User: The target is the Peptidase S1 domain-containing protein from Tsukamurella, and the binder is a 78-residue minibinder.
Target sequence: MAEGTRTSSSLRRWTRCLLATAALGLVAAPNALAAPVAPAPPSPNTSAPAQPAPGAPSTPKPAPGAPAPATPPPPANPAPTSVAPGERIDILQRSLGGGRFESLQCTMGFAVTAPNGERLGVTAGHCGSAEQPVGVKKWIVGEVVQSVAPKVTEDPKRPGHFSPTDPFQPDWATFRLTDPTVKLLASSPQIAPRSTGVARPGDPVCQLGSVNGHRCGTVTKVMNDWVVTDIVTKQGDSGGPLIRTTDNAALGIITDAVTVTDSETGDVQQQLTQYYSINAVLRAAGNARLATR
Starting binder: MEKKRYLIEVEKKPDDRTRIYSFMEVDENNKPIKPAPFEVQEKLLQALPDDAKKRVIVDLSDEELKDVDKIREKLKKK

The predicted pose of the binder on its target:
Amino acid sequence: MAEGTRTSSSLRRWTRCLLATAALGLVAAPNALAAPVAPAPPSPNTSAPAQPAPGAPSTPKPAPGAPAPATPPPPANPAPTSVAPGERIDILQRSLGGGRFESLQCTMGFAVTAPNGERLGVTAGHCGSAEQPVGVKKWIVGEVVQSVAPKVTEDPKRPGHFSPTDPFQPDWATFRLTDPTVKLLASSPQIAPRSTGVARPGDPVCQLGSVNGHRCGTVTKVMNDWVVTDIVTKQGDSGGPLIRTTDNAALGIITDAVTVTDSETGDVQQQLTQYYSINAVLRAAGNARLATR
Amino acid sequence: MEKKRYLIEVEKKPDDRTRIYSFMEVDENNKPIKPAPFEVQEKLLQALPDDAKKRVIVDLSDEELKDVDKIREKLKKK
């Protein structure tokens, strides 16, 4: 996005893009209701609302009985100033026509730097497609740049539930921030990568998902560009970072939960989590580099 | 000064991560007129609480639409 480009409405851009592709595999038929699109005024780069007023002026204490100046309440949902590894993101999926759209909760994994110097966030590819708006705390702050997602099929016994057609498909996406007041951070209090690494079975690891939170466990299996751990994951955790705890190496991003069942009884024995390798993401994203600052 | 009425509908899918949003202008009998302009949809989305009801109706002027916090205060009363 060049400087000076009006980023008037990410919903407008997203809707225009989806209308161009709406006939290609969305659940609903193209909606006949076209969303009217007015040009937006410039998007508010809303910094936090006015700060609470400083306390009493430098004057001496007020006369007895004078009320102290009122401090305004803080905003209920201030605009974000940053997004960091493990933080919730919401990606607007498709316009459904008629003023309706679908949003998907996911998690930011890591920050990376493209060879051209552009700073990008990483999440799972099934979280969104190119040009889809990315929201943080319900503020639209960015958009998906590149996405590689598994092919999926709907479970006929569970409408609305989808599974990959094949295991171990690439599953990664990058997003940029389009709001210049928002920073894409390399670390969060619980996830501070120092480098990239290659996972090995037995490695002690932690992840941070926007739904299930900070969870730790052990790498159980590594297969090419995929990692598997015994950490329990919930749906909205997709994209969240996996870190090796011994050296703070970034290892991968959350992509899927896998259930292990007893073949004789059908009982669930364990849930495992699958991750796509951060090194695979960096190579596929044009030899990007992990951001550590 | 003139207020318009907006209908906000939110469906949370069974997977707990997918949400369907609808932002419509409605008349005084709450009948849909047309989709809200994109700029209004963005403001309403930003203001909408995570625990919002599935269906919310709010009257907002153009001036009120400039202040996401004011919109949010009205939505929390619903």
Every structure and every binding effect we discuss is computed from structural models; none has been measured. The starting binder is the first template. What happens to predicted binding in the L48Y mutant?

Expert: It likely goes up, by a plain margin, so Y48 joins the template. Binder position 48 sits in the loop after helix 1, where its backbone hydrogen-bonds to target K138. That bond is there with either side chain, so it can't account for the change. What differs is the pose, which shifts. Binder T18 now reaches target L104, R19 hydrogen-bonds to Q105, and L45 meets L92, while D69 loses P75. The gain may come from this resettling, since tyrosine itself shows no new contact.

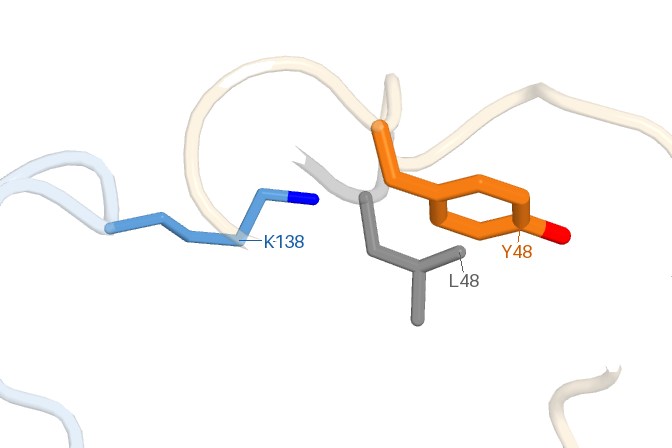
Close-up of L48Y near target K138, with the old side chain in gray, the new one in orange and the target in blue. Here and below, any dashes link polar atoms that lie close in one sampled model; some don't hold up in repeat predictions, and the text doesn't count them.

User: Next, three replacements together: R17Q/Y21F/R72I. Evaluate their effect on the affinity of the binder for the target.

Expert: Predicted affinity decreases, and by a lot; the template stays as it was. The model no longer settles on a dependable placement for this mutant, so there are no new contacts to read, only the old ones at risk. In the template, R17 lies in the loop before strand 2, pairs backbone to backbone with target Q105, hydrogen-bonds to H126 and Q235, and rests against L104 and G236. Y21, in strand 2, pairs with F101 and touches S103. R72, in helix 3, lies against A76 and N77. Two of the replacements remove a positive charge and the third removes a hydroxyl, but this mutant can't say which one matters.

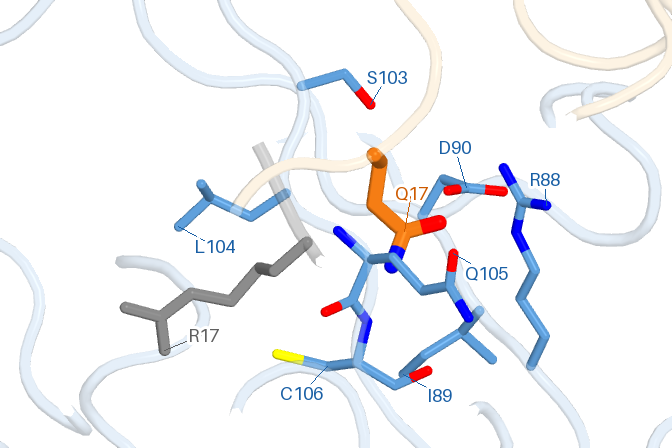
Close-up of R17Q, laid onto the earlier design's pose, near target residues R88 to D90 and S103 to C106.

User: Another trio, D15F/R17K/I20T. Would that mutant be a stronger or a weaker candidate for binding the target?

Expert: Stronger, it seems, by a plain margin, and all three replacements enter the template. F15, in the loop before strand 2, makes only glancing contact with target H161 and Q235, much as D15 did with Q235 and G236. K17 keeps the backbone pairing with Q105 and the contacts with Q235 and G236; it gives up L104 and the hydrogen bonds to H126 and Q235, and gains V211. T20, in strand 2, still touches E102 but no longer L96.

The pose shifts too. In helix 1, F38 now meets R12 and T15, and E39 forms a salt bridge with R12. Elsewhere, T18 loses L104, R19 loses its hydrogen bond to Q105, and P35 loses G99. The new pairing of opposite charges may help, but the credit can't be divided among the three.

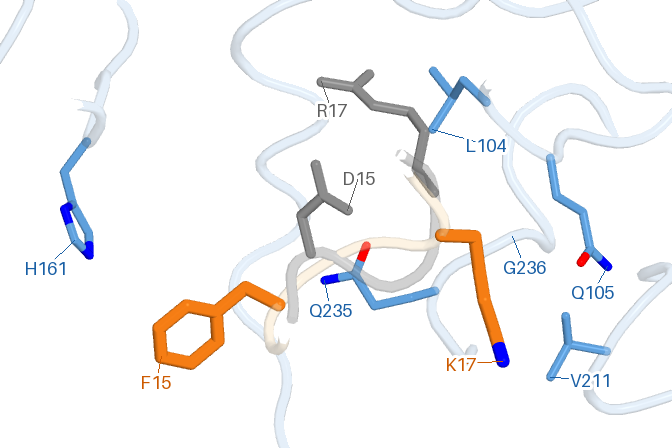
Close-up of R17K and D15F, with the old binder laid onto the new pose, near target L104, Q105, H161, V211, Q235 and G236.

User: Position 15 on its own now: F15N. Can this mutant out-bind the template?

Expert: No, it is predicted to fall plainly short, and F15 stays. The asparagine still grazes target Q235 but no longer reaches H161, and V68 in helix 3 loses its contact with N77. Asparagine is smaller and more polar than phenylalanine, so it probably offers less hydrophobic surface here. The contacts were slight to begin with, so that reason is tentative.

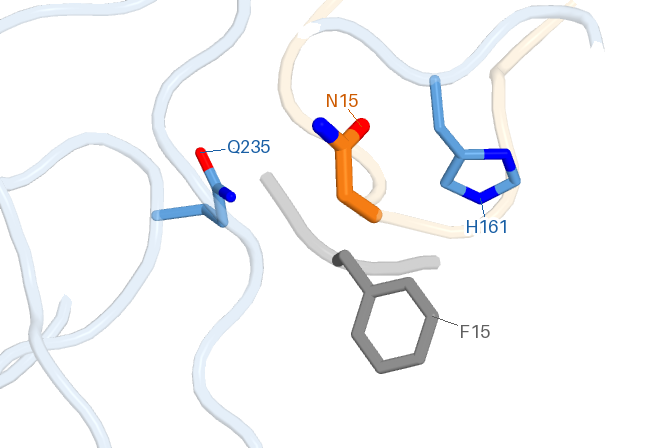
Close-up of F15N near target H161 and Q235.

User: Does Q41G compromise predicted recognition of the target?

Expert: Yes, recognition is badly compromised in the prediction, and Q41 stays. Q41 is in helix 1, where it only brushes target L11, G99 and F101. With glycine there, the model finds no reliable pose. The loss looks too large for such light contacts. Glycine is flexible and tends to weaken helices, so the damage may lie in the binder's own helix as much as at the interface.

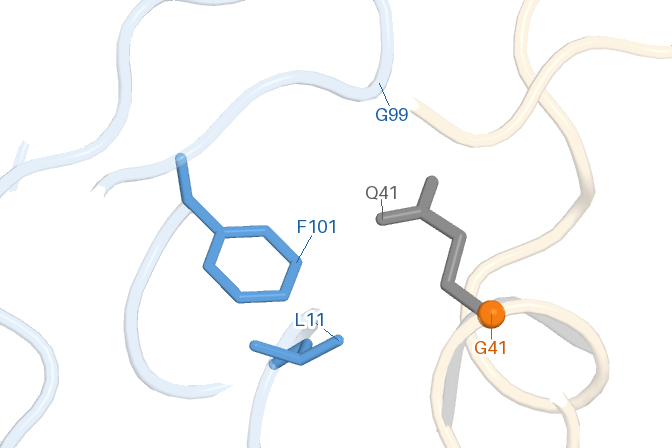
Close-up of Q41G, laid onto the earlier design's pose, near target L11, G99 and F101.

User: Is D69E harmful or helpful?

Expert: Helpful, apparently, by a plain margin, and E69 joins the template. The contacts alone would not have suggested it. D69, in helix 3, hydrogen-bonds to the backbone of target A76 and N77 and touches P75 and A76. E69 keeps only P75. Meanwhile, the neighboring R72 gains contact with A76, and V68 loses N77. Glutamate has the same charge on a slightly longer side chain, so it may leave R72 better placed, but the listed contacts don't settle the matter.

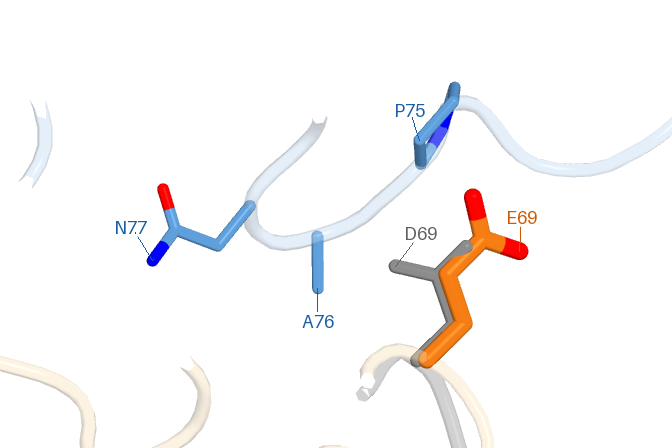
Close-up of D69E near target P75, A76 and N77.

User: What happens to predicted binding in the F23M mutant?

Expert: It likely stays put, and the template keeps F23. This residue is in strand 2, where its backbone pairs with target G99 and its side chain lies against F101. Methionine does both as well. It is also hydrophobic and of broadly similar size, which probably explains why the swap makes so little difference.

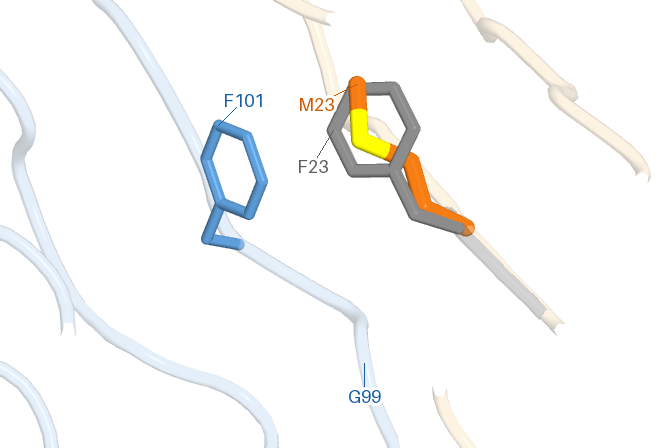
Close-up of F23M, with the old binder laid onto the new pose, near target G99 and F101.

User: R19 sits in strand 2 with a like charge, target R88, close by. Evaluate the effect of R19E on affinity.

Expert: Predicted affinity decreases sharply, and R19 stays. In the template, R19 pairs backbone to backbone with target S103. Glutamate would put a negative charge near R88, which on charge alone ought to be favorable, yet the model finds no trustworthy pose. The contacts don't explain why arginine is needed here.

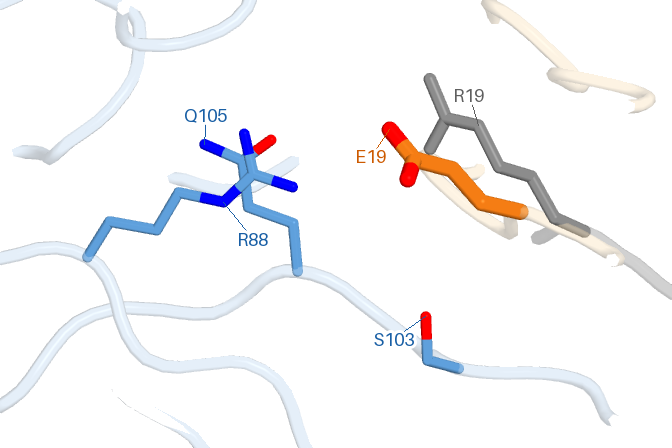
Close-up of R19E near target R88, S103 and Q105.

User: Back to position 23, this time with F23W. Would it be a stronger or a weaker candidate?

Expert: Weaker, it seems, and by a wide margin; F23 stays. The template's pairing with target G99 and its contact with F101 can't be confirmed in the mutant, because its predicted pose is unreliable. Tryptophan is hydrophobic and aromatic, like phenylalanine, but bulkier. Since methionine is tolerated at this position, size is the likelier problem.

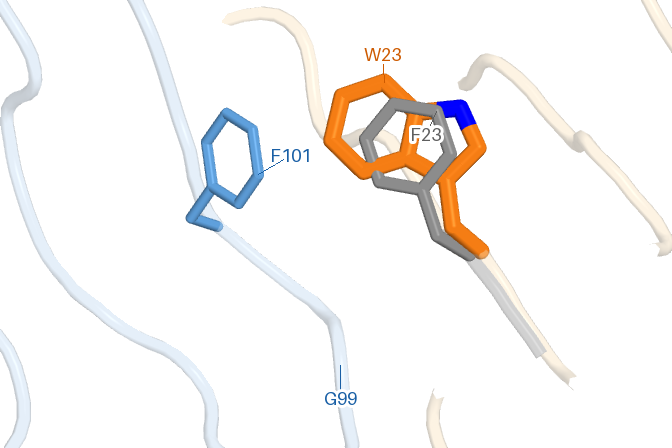
Close-up of F23W, laid onto the earlier design's pose, near target G99 and F101.

User: Can the D16F mutant out-bind the template?

Expert: No, it is predicted to fall plainly short, and D16 stays. D16 is in the loop before strand 2 and has no steady contact with the target. F16 does find some, but only lightly, at target L104, G160 and Q235. A large hydrophobic side chain that stays mostly unburied usually gains little, and that may be the case here. New contact is not always better binding.

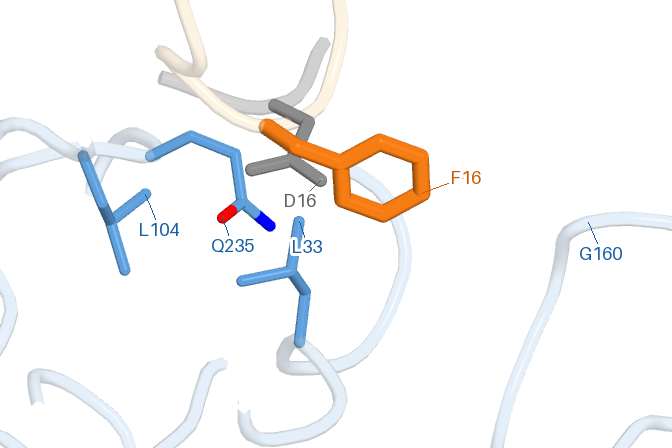
Close-up of D16F near target L33, L104, G160 and Q235.

User: Three at once again: R19Y/F38S/R72S. Does this mutant compromise predicted recognition?

Expert: Yes, severely, and the template is unchanged. In the template, R19 pairs with target S103, F38 in helix 1 lies against L11, R12 and T15, and R72 in helix 3 hydrogen-bonds to the backbone of A76 and touches N77. None of this can be traced in the mutant, which has no dependable pose. Serine is far smaller than phenylalanine or arginine, so contact has probably been lost at two places, but the three effects can't be separated.

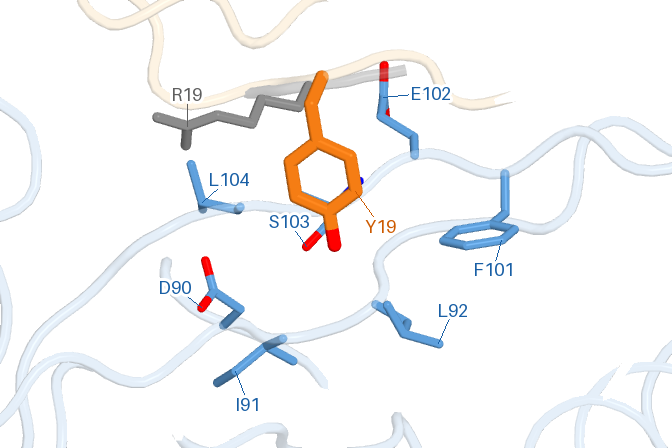
Close-up of R19Y, laid onto the earlier design's pose, near target D90 to L92 and F101 to L104.

User: Is Q41E harmful or helpful?

Expert: Harmful, apparently, and strongly so; Q41 stays. Glutamate is almost the same size as glutamine, but it is negatively charged where glutamine is neutral. The template's light touches on target L11, G99 and F101 are no longer reliably modelled. The added charge is the likeliest cause, since little else changes.

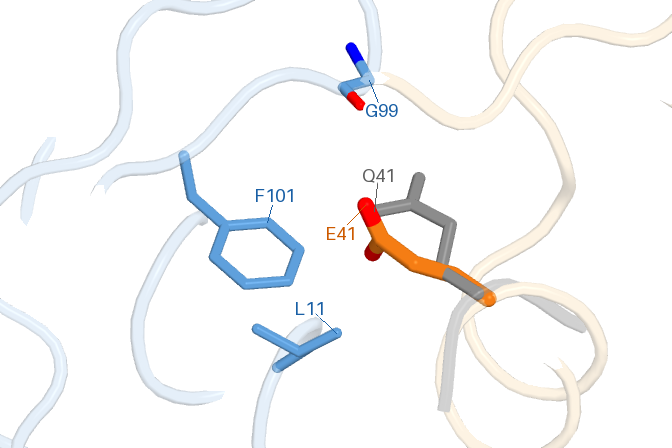
Close-up of Q41E, laid onto the earlier design's pose, near target L11, G99 and F101.

User: What happens to predicted binding in the R19M/F23Y/L45Q mutant?

Expert: It likely goes down, and far down, so the template holds. R19 and F23 are the strand 2 residues that pair with target S103 and G99, and L45 in helix 1 rests against F101 and K138. The mutant has no dependable pose to compare. It loses a charge at 19, gains a hydroxyl at 23 and swaps a hydrophobic side chain for a polar one at 45. As a group, they can't be ranked.

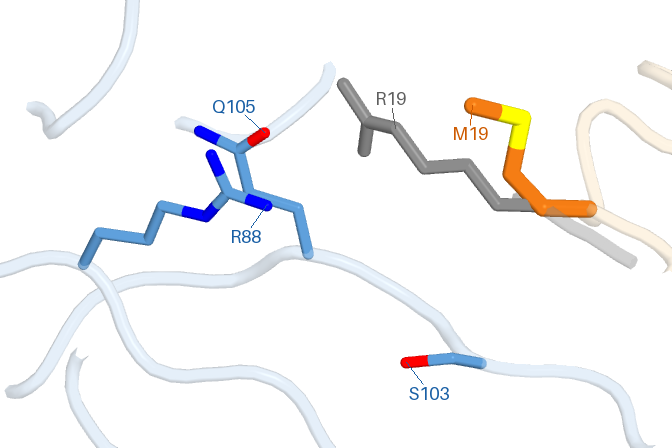
Close-up of R19M from the triple mutant, laid onto the earlier design's pose, near target R88, S103 and Q105.

User: Then take R19M alone. Evaluate its effect on affinity.

Expert: Predicted affinity again decreases sharply, and R19 stays. So this replacement is enough by itself for a large predicted loss, though F23Y and L45Q remain unjudged. M19 still pairs backbone to backbone with target S103, and the like charge near R88 is gone, yet the result is poor. Something about the arginine side chain seems to matter that the contacts don't show.

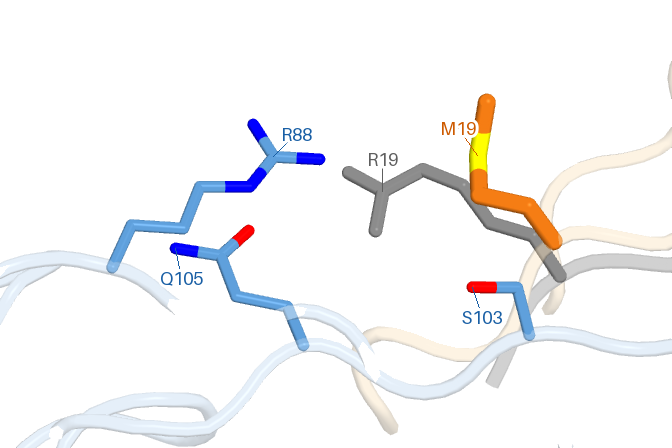
Close-up of R19M as a single replacement near target R88, S103 and Q105.

User: And Y21F alone: a stronger or a weaker candidate?

Expert: Weaker, it seems, by a wide margin, and Y21 stays. In the template, Y21 pairs with target F101 through its backbone and lies against F101 and S103. Phenylalanine differs only in lacking the hydroxyl, yet the model loses its reliable pose. The hydroxyl therefore appears to matter, although no contact listed for Y21 shows how.

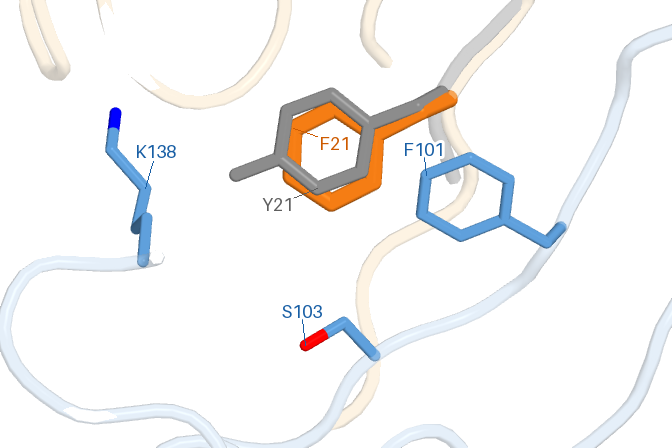
Close-up of Y21F, laid onto the earlier design's pose, near target F101, S103 and K138.

User: Which design is the overall best, then?

Expert: The template as it now stands, carrying D15F/R17K/I20T/L48Y/D69E. It is predicted to bind far better than the starting binder, with a confidently modelled interface.
Final binder: MEKKRYLIEVEKKPFDKTRTYSFMEVDENNKPIKPAPFEVQEKLLQAYPDDAKKRVIVDLSDEELKDVEKIREKLKKK

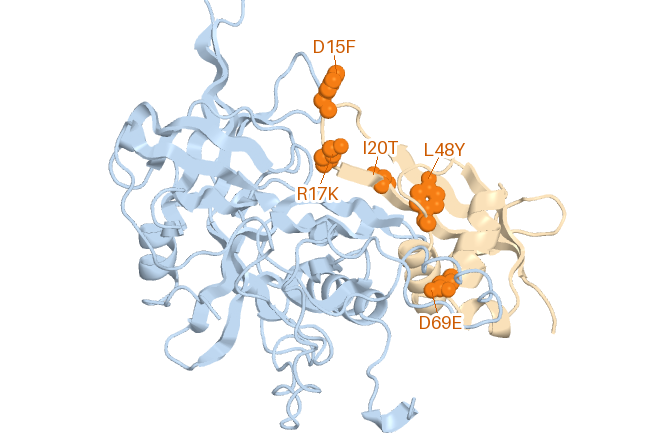
The whole final complex, with the target in pale blue, the binder in pale orange and the side chains that differ from the start as orange spheres.

User: What does this target want from a binder?

Expert: The predictions favor a strand laid along target residues G99 to Q105, flanked by helices. In that strand, keep R19, since glutamate and methionine each cost a great deal alone, and keep Y21 with its hydroxyl. Position 23 wants a hydrophobic side chain of moderate size: phenylalanine or methionine, not tryptophan.

In helix 1, position 41 favors neutral glutamine over glycine or glutamate. F38 and L45 offer hydrophobic surface to L11 and F101, though their replacements were only tried in groups. Acidic residues suit the basic patches: E39 pairs with R12, and D50 with R88 and K138. Neither was varied, so that rests on contacts alone.

In the loop before the strand, phenylalanine is favored over asparagine at 15, but not over aspartate at 16. K17 and T20 arrived with F15, so their own worth is unproven. Tyrosine is favored over leucine at 48, and glutamate over aspartate at 69. R72 touches A76 and N77, and is best kept until it is tested alone.

Avoid adding charge at 41, bulk at 23 or a loosely held aromatic at 16, and don't assume that removing a like charge near R88 will help.